# Editing a minibinder against a CULT domain

An arginine, set between a cysteine-bearing loop and a histidine, gives this site a positive charge beside a stretch of small and aliphatic side chains. The target is a CULT domain-containing protein from Solidesulfovibrio, and the sequence shown may be a single domain of it. All structures and changes in binding described here are computed, and none has been checked by experiment.

Target sequence: MVCAACRLMITAPSWRVAVAGTHRHVFANPLGHVFEIGCFAAAPGCAAIGSATSDFSWFPGTLWQAAVCVACGRHLGWRYVQSDGGTFFGLILNRLHQMPENLA

Starting binder sequence: SDEEVLRVARVALERFKRSGDLQFYYDSELVYGPIYKKSKNPEFKRKLKEIMRELKEVAEEVKR

Here is the predicted structure of the unmutated complex.
């Protein structure tokens, strides 16, 4: 799965995980922006930036950081730190594209 | 780190200049606004504020 803006490889379908009972979630931030996210165990194409915070976290008991594409800086989602020390990424699904296997 | 934040913000600015994609500007406020407010490092805040100001100027030109 690649960044929709620059096509850097961000993550893969094999990294999908269920968090809080499902892989996909729809959330709104305090400003009313709506995001559809998918949860992934890893996203090597992302940089998690800034201090982790619990403010308005959609996943109770977690801290989060913004996650951006390392190549172009596009905001792709958030990295979450769970209370047990585990981490996952919530990535905005319409900001990722899957690469077709056969394009020829 | 503060340097990684500045690096990524600069990359986003340069991509915005080339593409004209206003979503880079709207993302910048969501991502960097809180980082700016929480930081206690004056030099980092000055550098980040300058990058955010440049993003806004480019956004105003794109909207014309």

The 64-residue binder meets the target with its first two helices. Each variant is made from the baseline, the best design up to that point, and compared with it.

## 1. F24Y

Binder F24, on helix 2, rests against target C72 and R74. Following F24Y, the complex is predicted to be about equally stable. Tyrosine keeps both contacts, and its hydroxyl appears to add little. The baseline keeps phenylalanine.

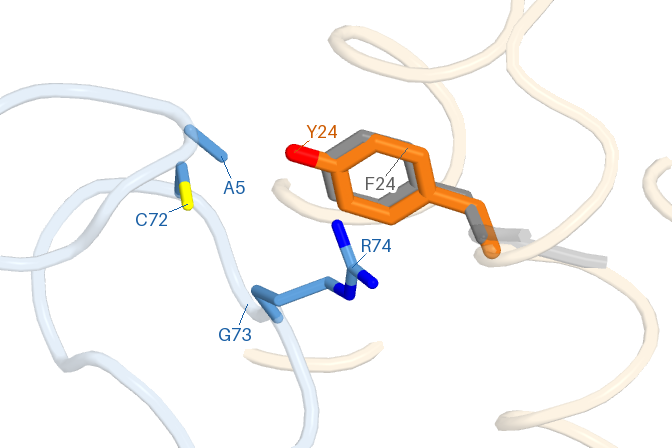
F24Y near target C72 and R74, with the old side chain in gray, the new one in orange and target residues in blue. The close-ups each come from a single predicted structure, whose polar contacts are dashed; the description keeps to bonds found in a majority of the models.

## 2. I35K

Binder I35, further along helix 2, lies on target I49 and G50. The predicted effect of I35K is much weaker binding. No reliable bound arrangement emerges, plausibly because a charged, flexible chain suits this nonpolar patch poorly. The edit is dropped.

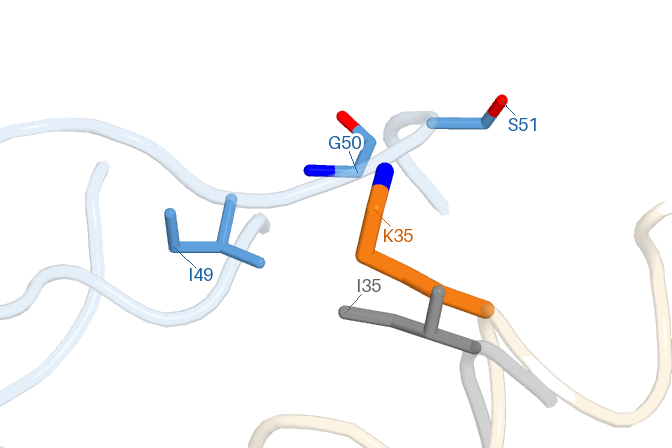
I35K beside target I49, G50 and S51.

## 3. V11A

On helix 1, binder V11 touches target C72. Should V11A be made, recognition of the target is expected to improve. Alanine still touches C72, and binder A12 gains a backbone hydrogen bond to it. Binder R7 also bonds to the backbone of target V70, and binder V5 reaches target I49. The smaller side chain may let the helix settle closer to the loop. V11A enters the baseline.

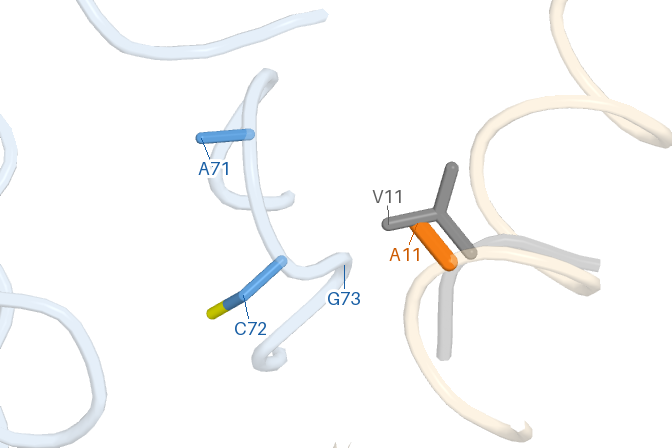
V11A against target A71, C72 and G73.

## 4. V8Y

Binder V8 sits on target I49 and V68. With V8Y, the modelled complex is less stable. The ring additionally reaches target A47 and V70, but binder R7 loses its hydrogen bond to V70, suggesting that the bulk displaces helix 1. Valine stays.

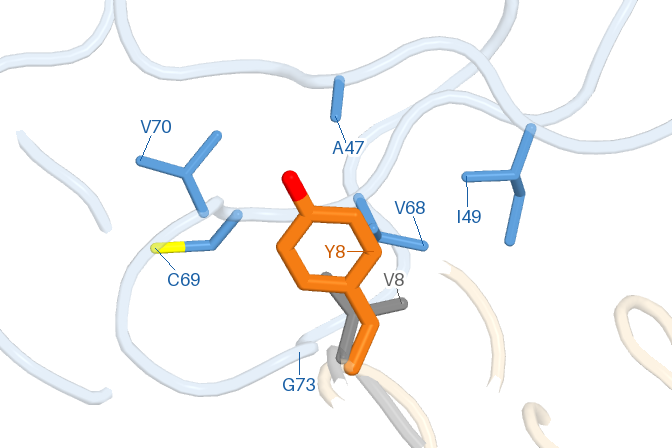
V8Y among target A47, I49, V68 and V70.

## 5. D27A

Binder D27, on helix 2, contacts target H75 and forms a salt bridge with target R95. D27A is predicted to make binding far weaker. The model cannot place the binder with confidence, which suggests that the charge pair anchors this helix. Aspartate is retained.

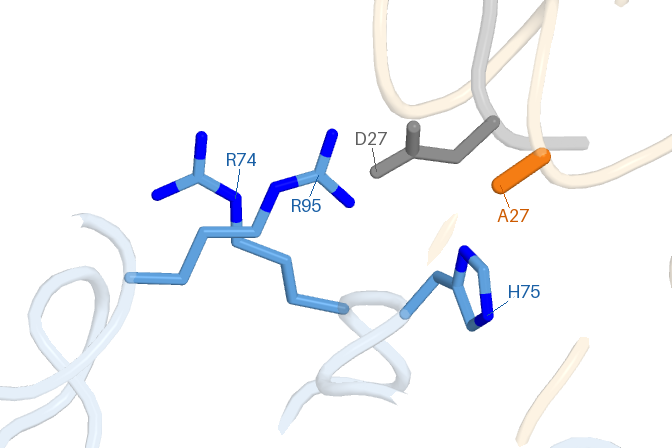
D27A near target R74, H75 and R95.

## 6. F24Y/E29Q/L30Y

On helix 2, binder F24 contacts target R74, binder E29 has no lasting contact, and binder L30 grazes target N29, F35 and H75. With all three edits, predicted recognition remains about the same. Y24 touches target C72 and R74, Q29 stays uninvolved, and Y30 packs against and hydrogen-bonds to target H75. Binder V31 loses target A66, so gains and losses may cancel. The baseline is unchanged.

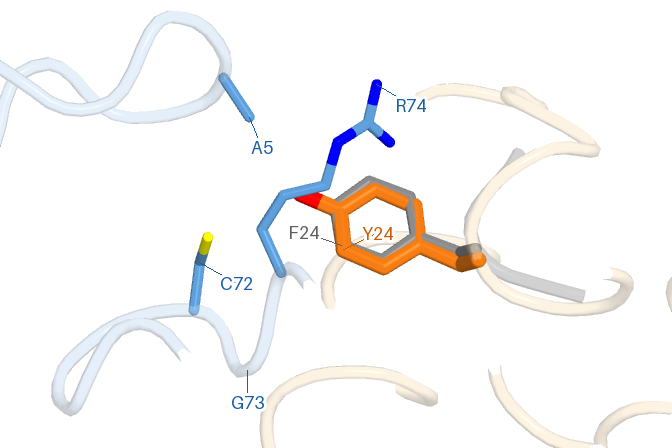
F24Y, one of this variant's edits, beside target C72 and R74.

## 7. V5M/R15M/L30S

On helix 1, binder V5 touches target I49, while binder R15 contacts target C6 and hydrogen-bonds to the backbone of target A5. Binder L30 makes only glancing contacts. Following these edits, the computed complex is less stable. M5 keeps I49, M15 meets target C72 instead of A5 and C6, S30 has no persistent partner, and binder V8 loses I49. No single edit can be blamed, and none is kept.

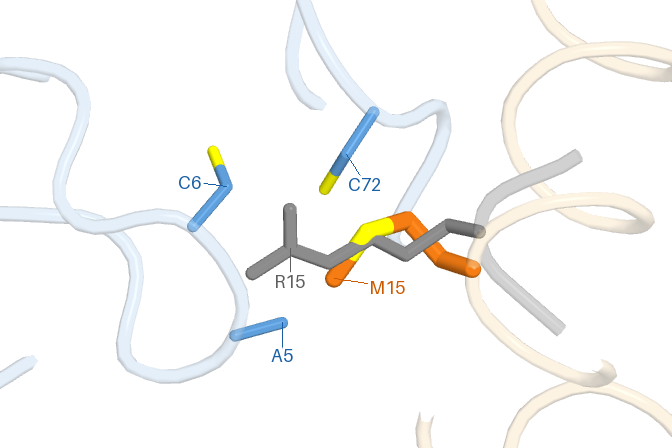
R15M near target A5, C6 and C72.

## 8. F24R/V31T/K38N

Along helix 2, binder F24 contacts target R74, binder V31 rests on target A66 and H75, and binder K38 brushes target T53 and D55. The computed effect of the three edits is far weaker binding. No dependable complex is obtained. Placing arginine beside R74 and making position 31 polar could both contribute, but their effects cannot be separated. The variant is discarded.

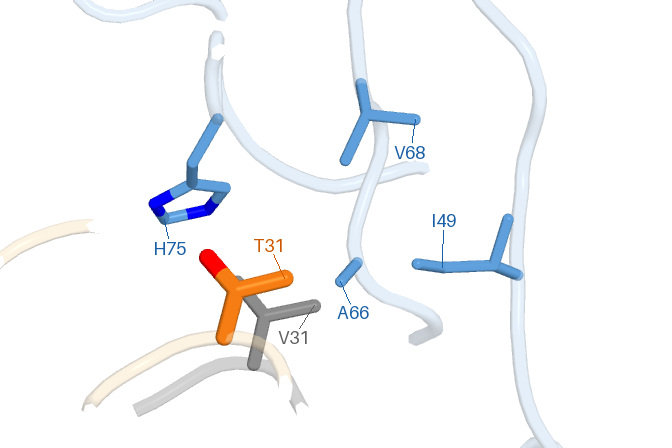
V31T among target I49, A66, V68 and H75.

## 9. F24D

The ring of binder F24 lies against target R74. Should F24D be made, recognition is predicted to deteriorate. Aspartate hardly reaches R74, binder D21 loses its salt bridge to that arginine, and binder R15 brings a like charge close to it. An aromatic face seems to serve better here than a short acid, so F24 remains.

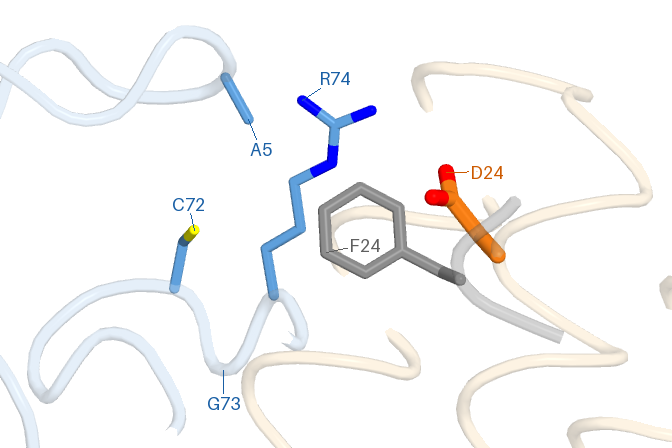
F24D beside target C72, G73 and R74.

## 10. V5T

Binder V5, near the start of helix 1, contacts target I49. After V5T, the complex is predicted to be more stable. Threonine only skims target I49 and G50, so the contacts do not explain the gain. V5T is carried forward.

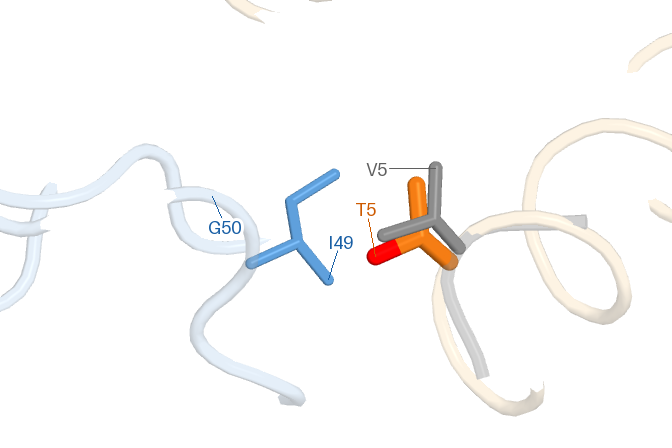
V5T near target I49 and G50.

## 11. Q23E

Binder Q23, on helix 2, leans on target R74. The expected effect of Q23E is weaker binding. Glutamate makes little contact with R74 despite its opposite charge, and the bridge from binder D21 to R74 disappears. Another acid may disturb the existing arrangement around this arginine. Glutamine stays.

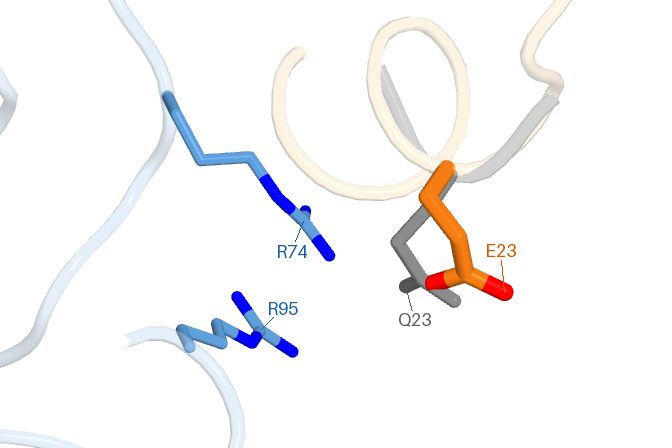
Q23E near target R74 and R95.

## 12. K38R

In the current baseline, binder K38 hydrogen-bonds to target T53 and forms a salt bridge with target D55. With K38R, modelled recognition deteriorates. Arginine keeps the salt bridge but touches T53 without a hydrogen bond. Elsewhere, binder R15 bonds to the backbone of target A5, while binder D21 loses its bridge to target R74. Lysine may fit the two polar partners better, and it is retained.

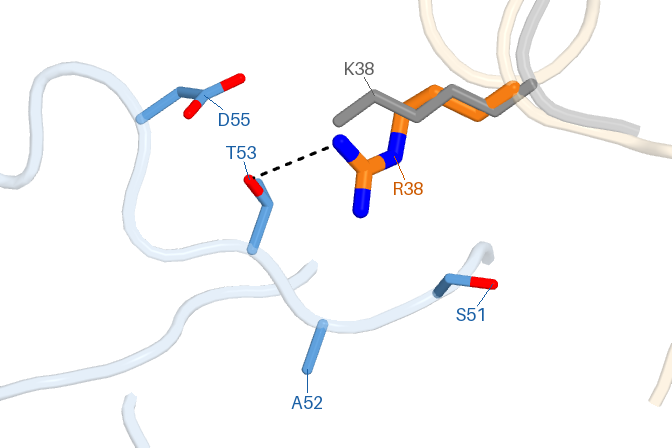
K38R beside target T53 and D55.

## 13. V8W/V31W/K38I

Binder V8 contacts target I49 and V68, binder V31 contacts target I49, A66 and H75, and binder K38 pairs with target T53 and D55. Following these edits, the predicted complex is far less stable. The binder finds no well-defined position. Two tryptophans may overcrowd the interface, and isoleucine cannot make lysine's polar bonds, but neither cause is isolated. The baseline stands.

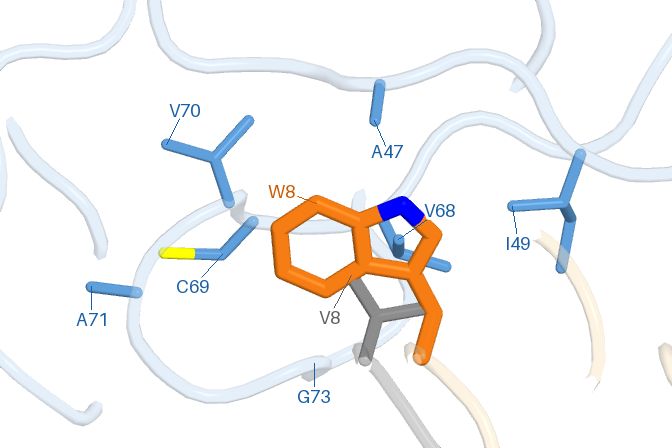
V8W near target A47, I49, V68 and V70.

## 14. Y26R

Binder Y26, on helix 2, has no consistent contact with the target. The predicted effect of Y26R is weaker binding. Arginine finds no partner either, and binder D21 loses its bridge to target R74. The cause is unclear, although added positive charge might compete for nearby binder acids. Tyrosine stays.

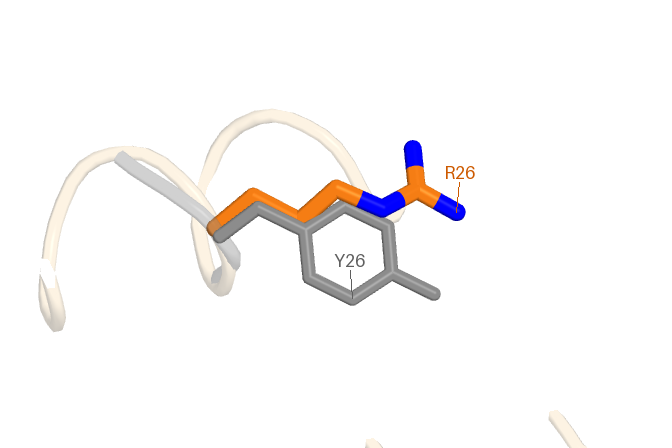
Y26R, with no target residue close enough to be drawn.

## 15. I35V

Binder I35 covers target I49 and G50. Should I35V be made, recognition is expected to deteriorate sharply. Valine, one carbon smaller, scarcely reaches either residue. Binder V8 shifts from target I49 to V70, and the bonds from binder D21 to target R74 and binder K38 to target T53 are lost. Isoleucine's reach appears to help seat the whole binder, and I35 is kept.

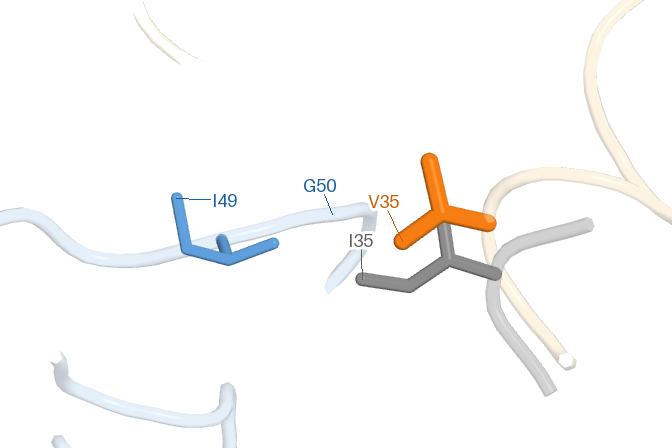
I35V beside target I49 and G50.

## 16. R15A/F16L/L30Y

Binder R15 touches target C6 and C72, its neighbor F16 has no regular contact, and binder L30 grazes target N29, H33, F35 and H75. Following these edits, the computed complex is more stable. A15 just brushes C72 and L16 remains uninvolved, while Y30 packs against H33, F35 and H75 and hydrogen-bonds to H75. Binder V31 loses target A66.

The aromatic packing may help, as may removing a positive charge near target R74. However, Y30 brought no net gain in variant 6, and no edit here is tested alone. All three enter the baseline.

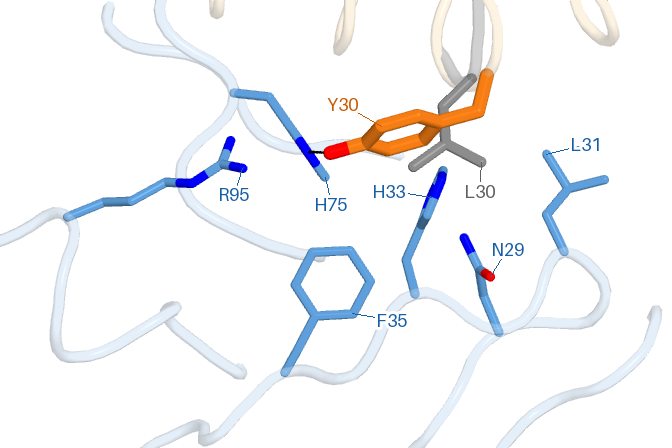
L30Y among target N29, H33, F35 and H75.

## 17. I35V

In the updated baseline, binder I35 still lies on target I49 and G50. The predicted effect of I35V is much weaker binding. Valine again falls short of both, and binder V8 moves from target I49 to V70. Binder Y30 leaves target H33 and F35 and hydrogen-bonds to target W78, while binder V31 gains I49. As in variant 15, the shorter side chain seems to unsettle the wider interface, so the edit is dropped.

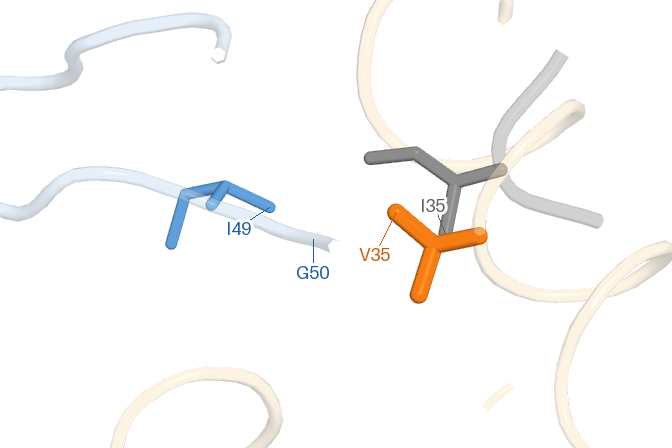
I35V in the updated baseline, near target I49 and G50.

## 18. V8A/Q23E/D27S

Binder V8 rests on target I49 and V68, binder Q23 on target R74, and binder D27 touches target H75 while bridging to target R95. With these edits, recognition is predicted to deteriorate greatly. A8 and S27 retain only faint contacts. E23 keeps R74 and takes over the salt bridge to R95, and binder Y30 also hydrogen-bonds to R95. These new bonds apparently fail to compensate, consistent with the separate results for D27A and Q23E. The variant is not adopted.

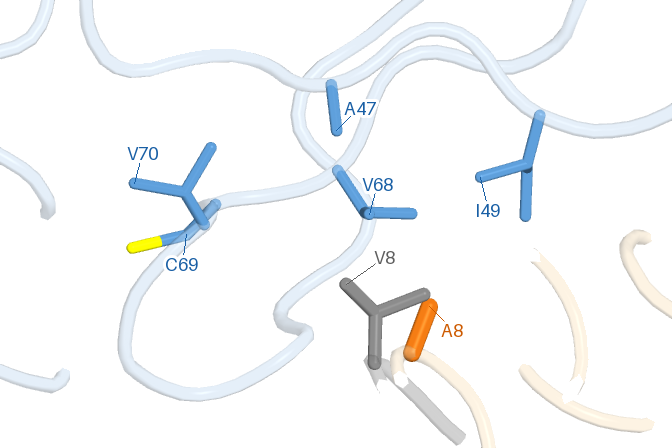
V8A near target A47, I49 and V68.

## The best design

Variant 16 is the best overall, carrying V5T/V11A/R15A/F16L/L30Y relative to the start. It is predicted to bind far better than the starting design, and its interface is modelled with confidence.

Final binder sequence: SDEETLRVARAALEALKRSGDLQFYYDSEYVYGPIYKKSKNPEFKRKLKEIMRELKEVAEEVKR

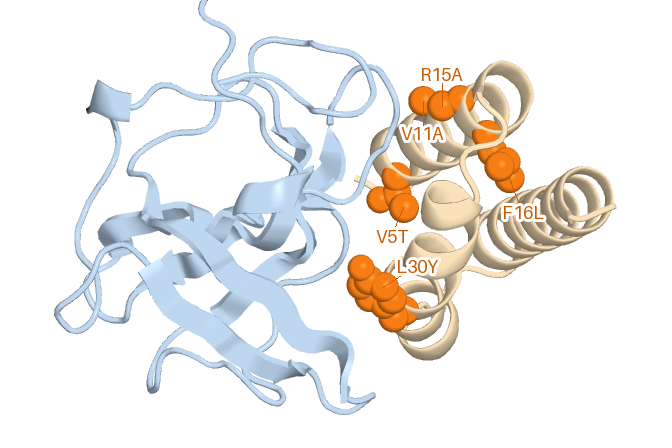
The final complex, with the target in pale blue, the binder in pale orange and side chains that differ from the start as orange spheres.

## What this target wants

The predictions favor closely fitted aliphatic side chains over the target's nonpolar patch: isoleucine at binder position 35 on target I49 and G50, and valine at position 8 on target I49 and V68. Alanine at position 11 appears to let the binder's backbone bond to target C72. Threonine is favored at position 5, for reasons the contacts do not reveal.

Around the target's arginines, the models favor binder D27 paired with target R95, and an aromatic ring at position 24, glutamine at 23 and aspartate at 21 around target R74. Binder K38 suits target T53 and D55. Tyrosine at position 30 fits target H33, F35 and H75, although its benefit appears only together with R15A/F16L.

The predictions argue most strongly against shortening or charging binder position 35 and against removing the acid at 27. They also disfavor a bulky ring at 8, acids at 23 or 24, and arginine at 26 or 38.